# Questioning an Interface: A Small Binder on RuvC

Target, the Holliday junction resolvase RuvC from Nocardioidaceae: MLRVLGANATAGTLWFVIADDAVLSTPDTVSFQLASGKSRSDALRAGADELAAFLQRHKVDRVALAEPQPTQTTYQSLLGRMTVEIVLEFGASAVGIELERVSRQRIKASLGLDGRGSTSDFAKTYIDEPLAPHWTKKRDVAAMAALACS

Starting binder, 70 residues: GDDDDDDDDFFDFDDDDDWDDEDDDDDSEPSAAEAKRAFALYKKARRIFESLPNTSSLESVFELIMKIIN

Backbone model:
Amino acid sequence: MLRVLGANATAGTLWFVIADDAVLSTPDTVSFQLASGKSRSDALRAGADELAAFLQRHKVDRVALAEPQPTQTTYQSLLGRMTVEIVLEFGASAVGIELERVSRQRIKASLGLDGRGSTSDFAKTYIDEPLAPHWTKKRDVAAMAALACS
Amino acid sequence: GDDDDDDDDFFDFDDDDDWDDEDDDDDSEPSAAEAKRAFALYKKARRIFESLPNTSSLESVFELIMKIIN
């Protein structure tokens, strides 16, 4: 049984879904942001530690991090997105958990999807029961990434 | 309101409220050229990050990425 954490970043927030043998579920924390009341260095270190602990307590075997949508990428969101993605990568590395970045094309190929649309568009028909909270354009993409690596 | 986002909570209906949170991120409306350029910058930053020694500190990586993107 392979437990994959799907992750998707929007600006400075990571969104999460767990796929456990392709069965989707919600971890105890649906999202992650850097703390805003600390120095930069303290916030980064605390974030990596928090994510490492999160990965271990959910017994995650692999992280599937969705790449940004090529047509929806903005300059304003890039720094926040890269920051939380990198913090997750440091957290996963600290506990020896493999992390893969997953493109929209990889998701389509892995799941046998055809046609045009964003990953969120594909999720609307591929996943029968959306999870709450924060599904559309957030956790639905995380779920698709996890399924593609399952 | 009476619009589509009043379905509450997760209950399939409540996901609409969560959508409002996403809209606040203001990630809509890039032109195709802007999105292509931003995505290319993301990929460049990613390659630079992946080329760094694995002994690099989080803070030093963040500072480098900040300079690349800003």

RuvC cuts Holliday junctions, the four-way DNA crossings formed during recombination. The binder's site on it has two characters. One is greasy: target helix residues L44, L78, L79, M82, I86, V87 and F90. The other is polar or charged: R40, R45, E85, E89 and R101, plus a loop running from E67 to T74. The starting binder lays two helices here, residues 35 to 50 and 58 to 69, behind a long acidic loop.

Every structure and every verdict below is computed, scored from a predicted interface and never measured at the bench.

## A35→N/M66→I

We begin on the two helices. Binder A35 rests against target T71, and binder M66 covers L79. Tell me plainly whether A35→N/M66→I helps or harms the binder's predicted binding.

Result: Harms, by prediction. The start remains the running best. The model no longer settles on a clear placement, so there are no new contacts to read. Perhaps polar asparagine suits A35's spot poorly, but the two mutations can't be separated.

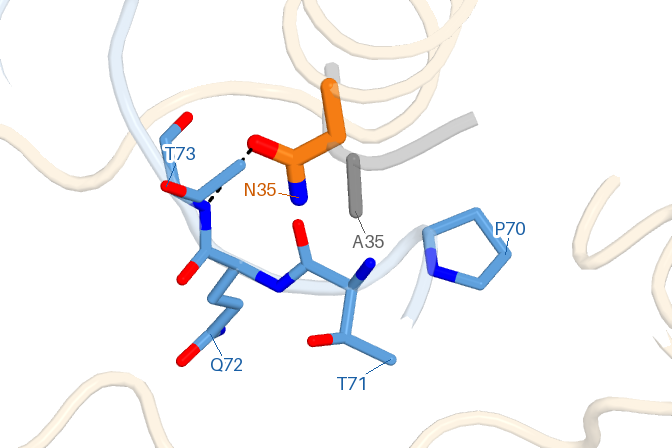
Close-up of A35→N, with the old side chain gray, the new one orange and target residues P70, T71, Q72 and T73 blue. Each close-up shows one of several predicted models, with close polar atoms joined by dashes; the discussion ignores those that don't recur across predictions.

## D21→P/R46→V

Binder D21, in the loop, only grazes target H134. Binder R46 lies against M82 and R101 and forms salt bridges with E85 and E89, yet its positive charge sits close to that of R101. For binding to the target, is the D21→P/R46→V variant an upgrade or a downgrade?

Result: A predicted upgrade, and both mutations carry forward. V46 keeps M82 and R101 but gives up both salt bridges, while P21 touches nothing steadily. Nearby, Y42 gains a hydrogen bond to R101. Removing the clash of like charges probably helps, though D21→P came along too.

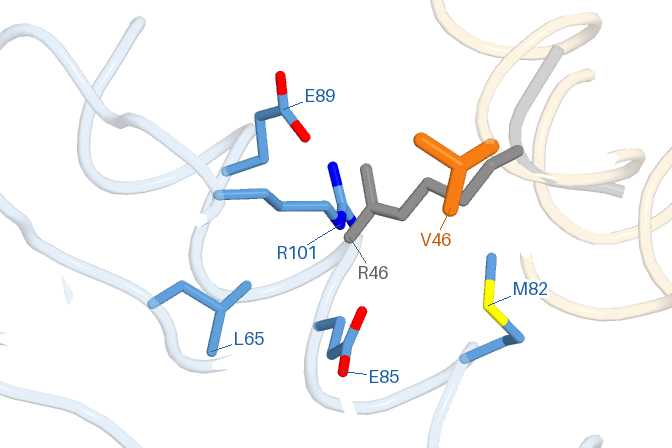
Close-up of R46→V with target residues L65, M82, E85, E89 and R101.

## F13→A/D25→E/A35→K

Binder F13 and A35 both rest against target T71; D25 has no steady contact. Would the F13→A/D25→E/A35→K variant hurt the binder's grip on the target?

Result: Yes, it is predicted to weaken binding, and the running best stands. K35 still meets T71, but A13 touches nothing, and E67 loses its contacts with Y42 and K43. A new salt bridge between D16 and R104 doesn't make up for this. Losing the F13 ring is a plausible cause, not an isolated one.

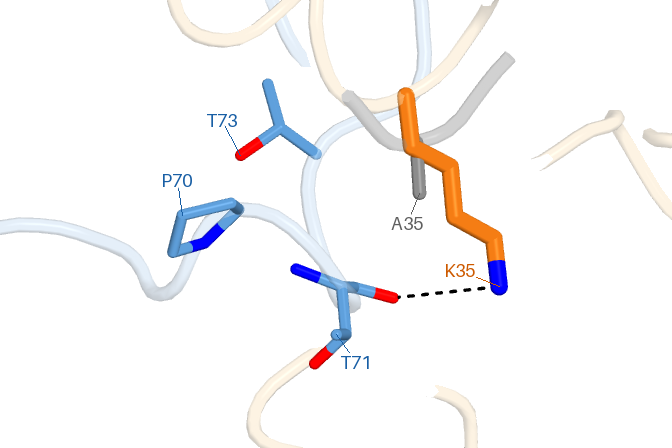
Close-up of A35→K with target residues P70, T71 and T73.

## D9→W

Now a single mutation, far out in the acidic stretch, where binder D9 just brushes target R104 and Q105. How does D9→W change affinity for the target?

Result: It probably leaves it unchanged, so the running best stays. W9 finds no steady partner. A large aromatic side chain likely adds little where there is no surface to cover.

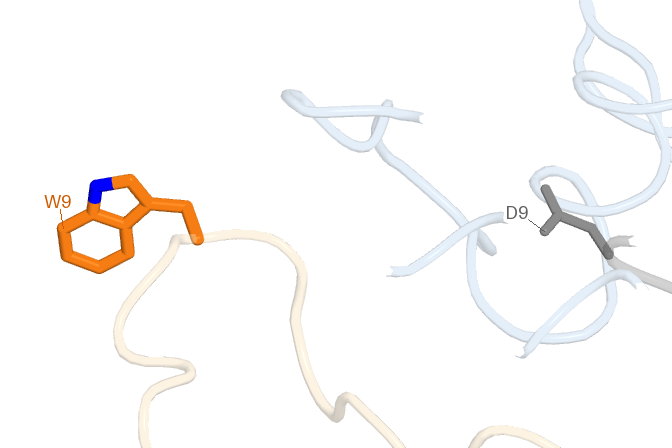
Close-up of D9→W, the old binder laid onto the new pose, with no target residue near enough to draw.

## D15→L/D25→E/S28→G

All three of these binder loop residues lack steady contact with the target. Tell me plainly whether D15→L/D25→E/S28→G helps or harms the binder's predicted binding.

Result: Neither, really, as the model sees it, and the running best is kept. L15 and E25 still touch nothing, and G28 merely skims T74. Side chains that face no partner have little to gain or lose.

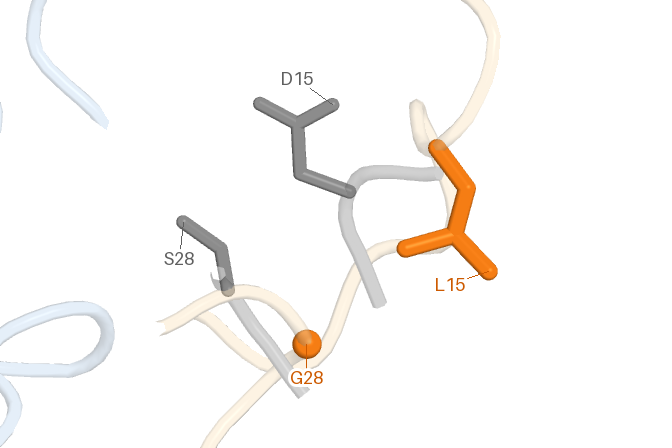
Close-up of D15→L and S28→G, the old binder laid onto the new pose, with no target residue near enough to draw.

## D17→E/F49→L/L58→I

Binder D17 hydrogen-bonds to target S118 and meets K137, but lies near D121, another negative charge. F49 covers E89 and F90. L58 sits among L44, I86, V87 and F90. For binding to the target, is the D17→E/F49→L/L58→I variant an upgrade or a downgrade?

Result: An upgrade, the model predicts, and all three mutations join the running best. E17 loses its steady contacts, L49 now reaches I86 as well as E89, and I58 keeps all four of its neighbors. E59 also regains a hydrogen bond to S41. Easing the repulsion near D121 may contribute, but the step can't say which mutation matters most.

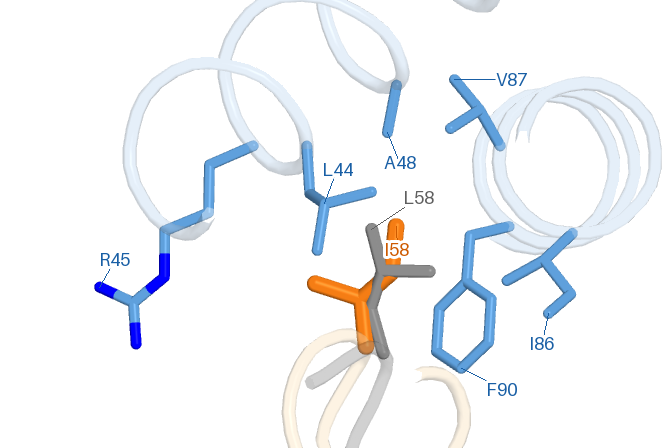
Close-up of L58→I with target residues L44, R45, A48, I86, V87 and F90.

## D26→L/L41→M/Y42→N

Binder Y42 is a hub: it touches target E67, P68, L78, R81, M82 and E85, with hydrogen bonds to E85 and R101. L41 lies on Y75 and L78, and D26 grazes Q76. Would the D26→L/L41→M/Y42→N variant hurt the binder's grip on the target?

Result: Yes, it would weaken it badly, by prediction. The running best is untouched. The model finds no trustworthy placement. Asparagine is small and has no ring, so it likely can't fill Y42's role, though two other mutations share the blame.

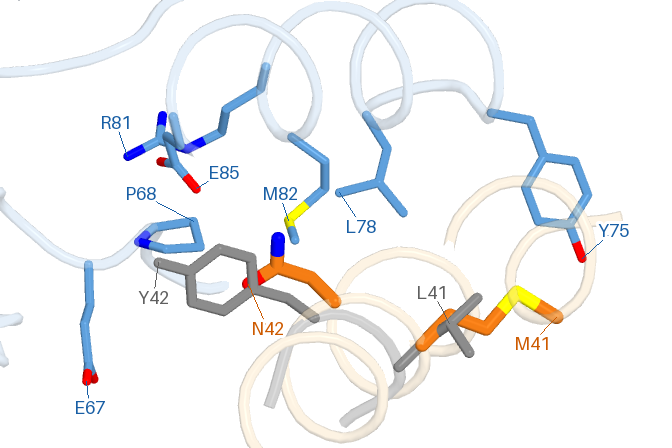
Close-up of Y42→N and L41→M with target residues E67, P68, Y75, L78, R81, M82 and E85.

## F11→Y/D25→Q

Back to the loop, where neither binder F11 nor D25 holds steady contact with the target. How does F11→Y/D25→Q change affinity for the target?

Result: It probably leaves it unchanged, and the running best remains. Y11 and Q25 are as idle as their predecessors. On the third helix, I69 picks up L79 just as M66 lets it go, which looks like an even trade.

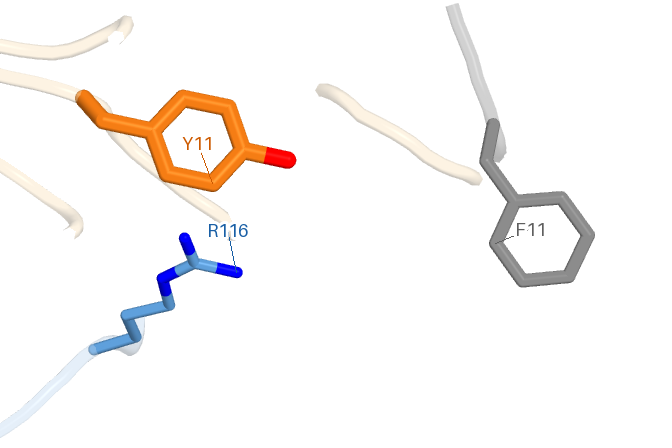
Close-up of F11→Y, the old binder laid onto the new pose, with target residue R116.

## P30→T/E59→I

Binder P30 rests against target Q72 and T74. E59 hydrogen-bonds to S41 and forms a salt bridge with R45. Tell me plainly whether P30→T/E59→I helps or harms the binder's predicted binding.

Result: Harms, and by a large margin in the model. The running best holds. No reliable placement emerges. Isoleucine has no charge to offer R45, a likely part of the trouble, but P30→T is changed alongside it.

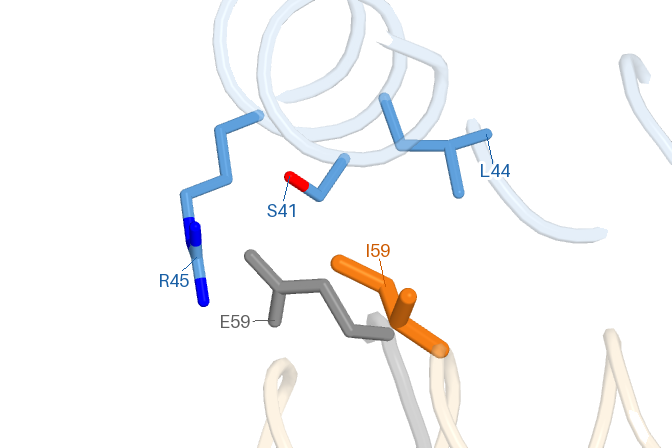
Close-up of E59→I with target residues S41, L44 and R45.

## P53→L

One mutation again, so whatever happens belongs to it. Binder P53, at the end of the second helix, has no steady contact with the target. For binding to the target, is the P53→L variant an upgrade or a downgrade?

Result: An upgrade, by prediction, and P53→L is carried forward. L53 now lies against E89, F90 and S93, and L49 gains F90 too. A38 loses Y75, and L79 passes from M66 to I69. The likely reason is simple: a greasy side chain now covers greasy F90.

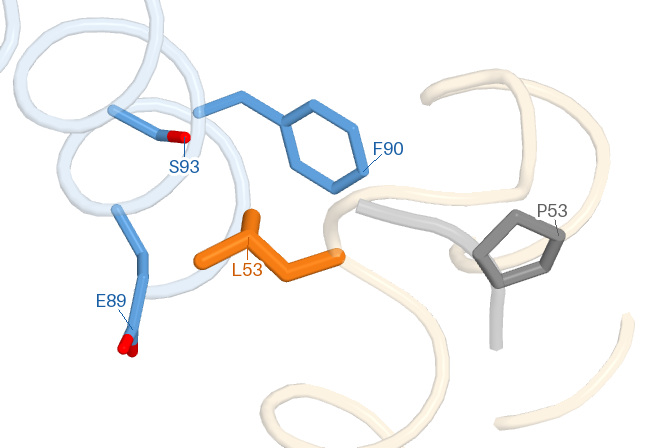
Close-up of P53→L, the old binder laid onto the new pose, with target residues E89, F90 and S93.

## D16→L/R37→L/E63→V

Binder E63 forms a salt bridge with target R40. R37 skims Y75, and D16 touches nothing steadily. Would the D16→L/R37→L/E63→V variant hurt the binder's grip on the target?

Result: No, binding is predicted to hold steady, and the running best is kept. V63 has no steady contact, so the salt bridge is gone, while L37 still skims Y75 and M66 regains L79. The bridge to R40 perhaps contributes little, or the regained contact offsets its loss.

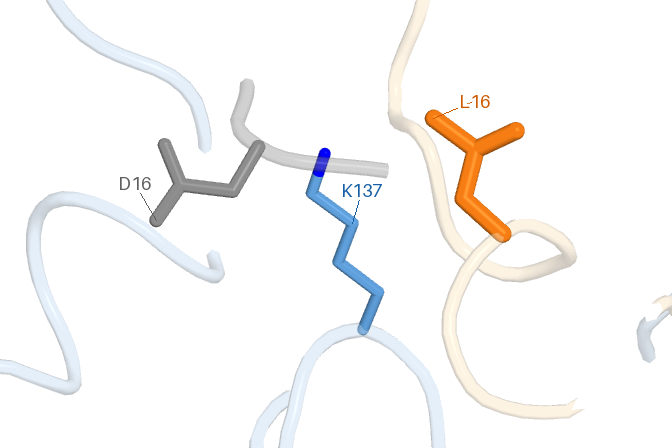
Close-up of D16→L, the old binder laid onto the new pose, with target residue K137.

## L41→I/I58→V/I65→V

Here are three trims or reshapings of greasy side chains. Binder L41 covers target Y75 and L78; I58 covers L44, I86, V87 and F90; I65 covers M82 and I86. How does L41→I/I58→V/I65→V change affinity for the target?

Result: It probably leaves it unchanged, so the running best stays. I41 keeps only L78, V58 keeps L44 and F90 and adds R45, and V65 keeps both partners. The greasy character survives, which probably explains the tolerance.

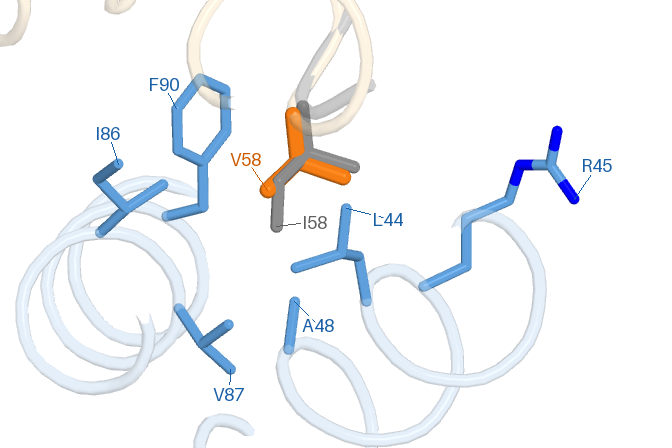
Close-up of I58→V with target residues L44, R45, A48, I86, V87 and F90.

## A45→R/L49→S/N54→S

Binder A45 touches target M82, L49 covers I86, E89 and F90, and N54 hydrogen-bonds to S93. Tell me plainly whether A45→R/L49→S/N54→S helps or harms the binder's predicted binding.

Result: Harms, heavily, in the model's view. The running best stands. The binder's new R45 does form salt bridges with E85 and E89, but it crowds the like charge of R101. S49 keeps only a hydrogen bond to E89, S54 loses S93, and I69 drops L78 and L79. Small, polar serine probably leaves greasy surface uncovered, though the damage is shared among three mutations.

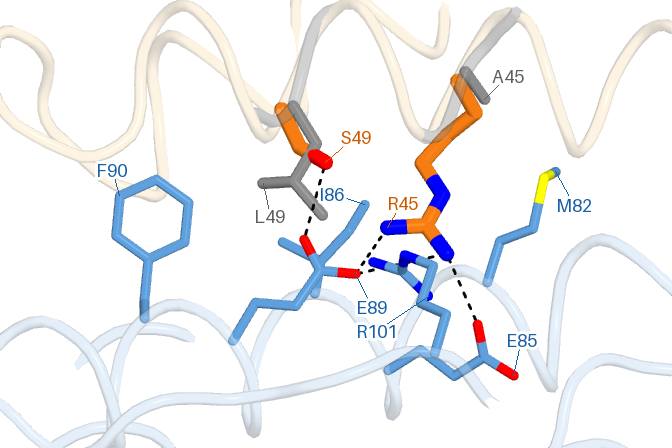
Close-up of A45→R and L49→S with target residues M82, E85, I86, E89, F90 and R101.

## V46→W/I58→V/I69→E

Binder V46 lies against target R101, I58 sits in its greasy group, and I69 covers L78, L79 and M82. For binding to the target, is the V46→W/I58→V/I69→E variant an upgrade or a downgrade?

Result: A steep downgrade, by prediction, and the running best is unchanged. The model offers no dependable placement. I58→V was tolerated in an earlier step, so suspicion falls on the other two. A charged glutamate facing L78, L79 and M82 is a likely problem.

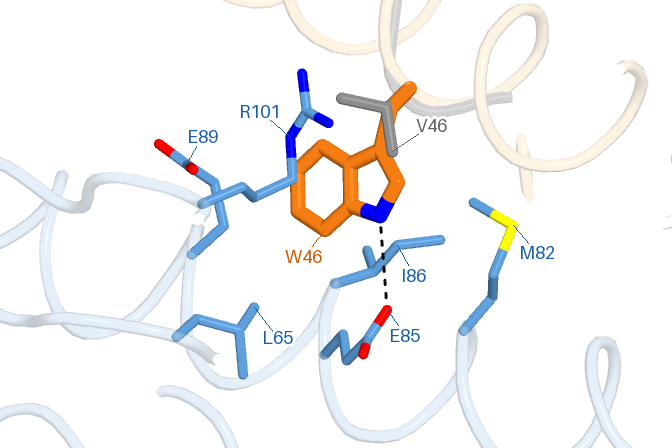
Close-up of V46→W with target residues L65, M82, E85, I86, E89 and R101.

## D24→S/L49→Y

Binder L49 covers target I86, E89 and F90; D24, in the loop, has no steady contact. Would the D24→S/L49→Y variant hurt the binder's grip on the target?

Result: Yes, it is predicted to weaken binding, and the running best remains. Y49 gains M82 and hydrogen bonds to E89 and R101, but loses F90. S24 only brushes A11. More contacts do not mean a better prediction here; perhaps this spot prefers a compact greasy side chain to a bulky ring with a polar end.

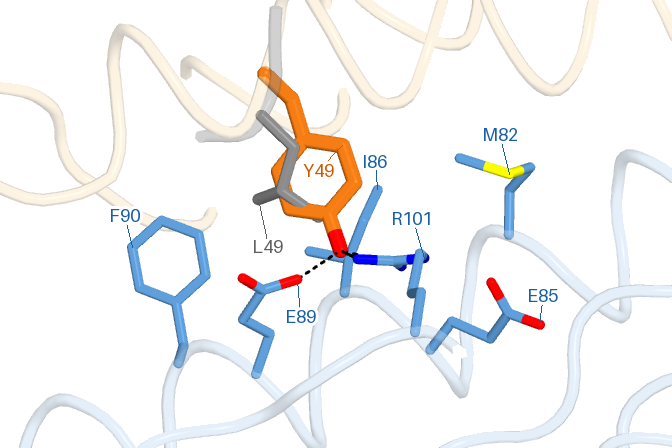
Close-up of L49→Y with target residues M82, E85, I86, E89, F90 and R101.

## A45→L

Binder A45 returns, alone this time, still resting against target M82. How does A45→L change affinity for the target?

Result: It probably leaves it unchanged, and the running best is kept. L45 meets the same M82, and F62 gains I86. The extra bulk apparently reaches no new partner of its own.

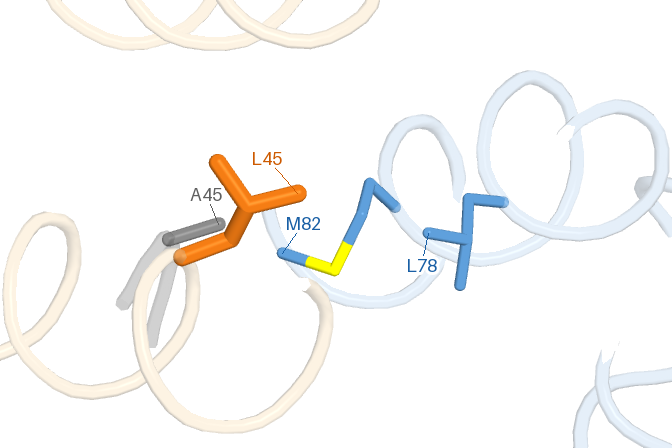
Close-up of A45→L with target residues L78 and M82.

## E17→N/E34→Y/E59→Q

In the running best, binder E17 hydrogen-bonds to target Q69 and lies against Q69, G117 and S118. E34 grazes T73, T74 and Y75, and E59 keeps its salt bridge with R45. Tell me plainly whether E17→N/E34→Y/E59→Q helps or harms the binder's predicted binding.

Result: Harms, severely, by prediction, so the running best holds. No credible placement survives. Glutamine is close to glutamate in size but carries no charge, so losing the bridge to R45 is a fair suspect among three.

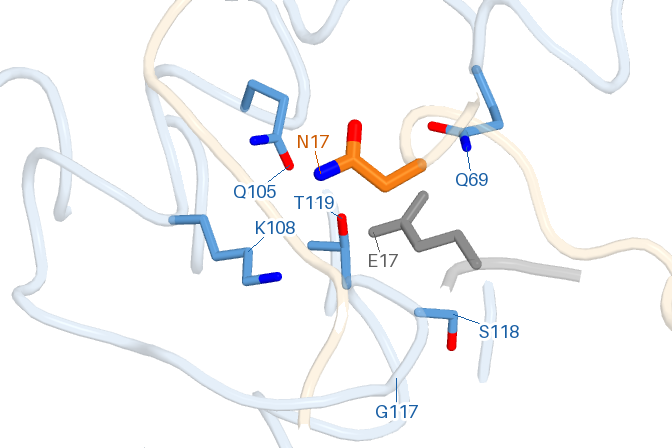
Close-up of E17→N, the variant laid onto the earlier design's pose, with target residues Q69, Q105, K108, G117, S118 and T119.

## D18→E/E22→L

Binder D18 brushes target Q72, and E22 lies against K137. For binding to the target, is the D18→E/E22→L variant an upgrade or a downgrade?

Result: Neither; the model calls it a sideways move, and the running best stays. E18 makes a hydrogen bond to Q72 through its backbone, and L22 still lies against K137. A charge at position 22 is apparently not essential for that contact.

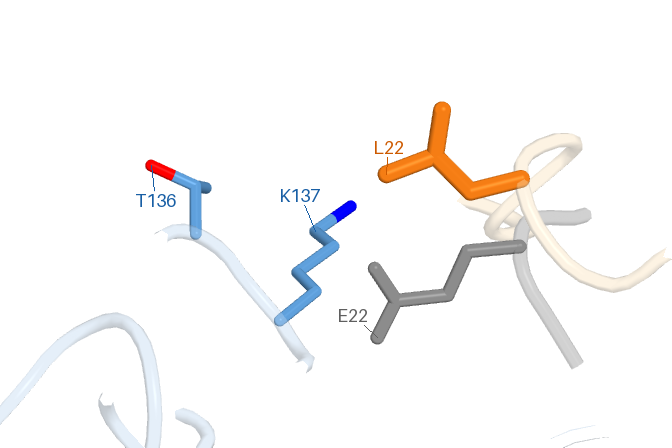
Close-up of E22→L, the old binder laid onto the new pose, with target residues T136 and K137.

## Y42→W/F62→S/I69→V

Binder Y42 is still the hub, F62 covers target R40, L44 and T83, and I69 covers L78, L79 and M82. Would the Y42→W/F62→S/I69→V variant hurt the binder's grip on the target?

Result: Yes, it would weaken it greatly, the model predicts, and the running best stands. W42 loses R81 and the hydrogen bond to R101. S62 keeps L44 and hydrogen-bonds to R40. V69 gives up L78 and M82 for Y75, and K43 loses its salt bridge with E67. Shrinking F62 to a small polar residue probably costs greasy cover, but no single mutation can be blamed.

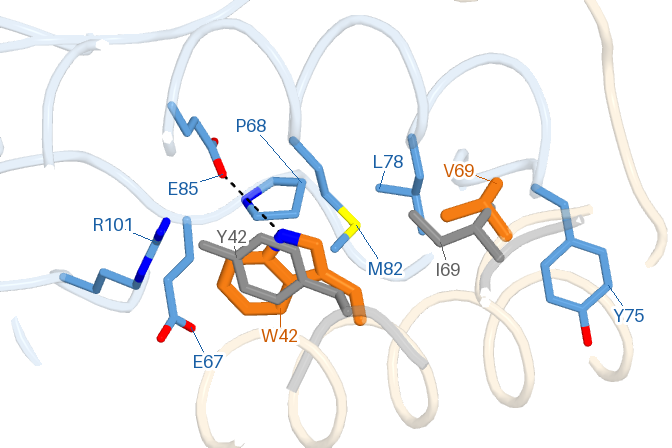
Close-up of Y42→W and I69→V with target residues E67, P68, Y75, L78, M82, E85 and R101.

## The Design That Remains

The last running best is the overall best, predicted to be far better than the start. It carries D17→E, D21→P, R46→V, F49→L, P53→L and L58→I.

Final binder: GDDDDDDDDFFDFDDDEDWDPEDDDDDSEPSAAEAKRAFALYKKAVRILESLLNTSSIESVFELIMKIIN

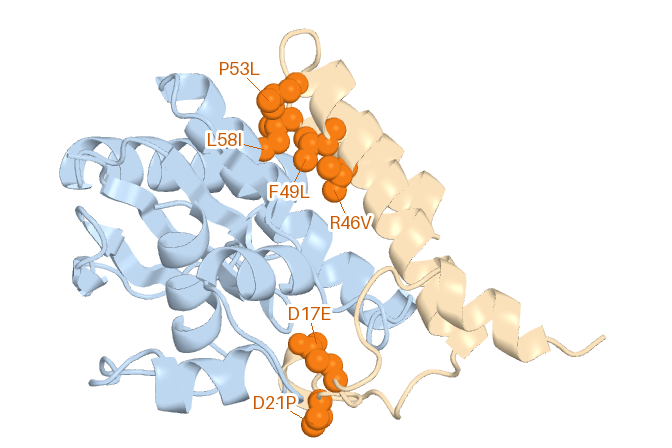
The whole final complex, target pale blue and binder pale orange, with the side chains that differ from the start as orange spheres.

## What This Target Wants from a Binder

So what do the predictions favor? First, greasy side chains over the target's L44, L78, L79, M82, I86 and F90. Binder positions 49, 53, 58, 62, 65 and 69 supply them. The clearest lesson is leucine at 53, tested alone. Leucine at 49 fares better than serine or tyrosine in the variants tried, while 58 and 65 accept valine. Polar or charged replacements at 49, 62 and 69 appear only in losing variants, always with company.

Second, tyrosine at 42, which combines a ring with hydrogen bonds to E85 and R101. Variants with asparagine or tryptophan there fall far behind, though never as lone changes. Third, a negative charge at 59, facing the target's R45: both variants that remove it do badly, again alongside other mutations. At 46, valine seems to suit the neighborhood of R101 better than arginine, with D21→P sharing the credit.

What should a designer avoid? Positive charge crowding R101, and polar side chains set against the greasy patch. And where should effort be spared? Positions 9, 11, 15, 25 and 28 rarely meet the target, and changes there barely move the prediction.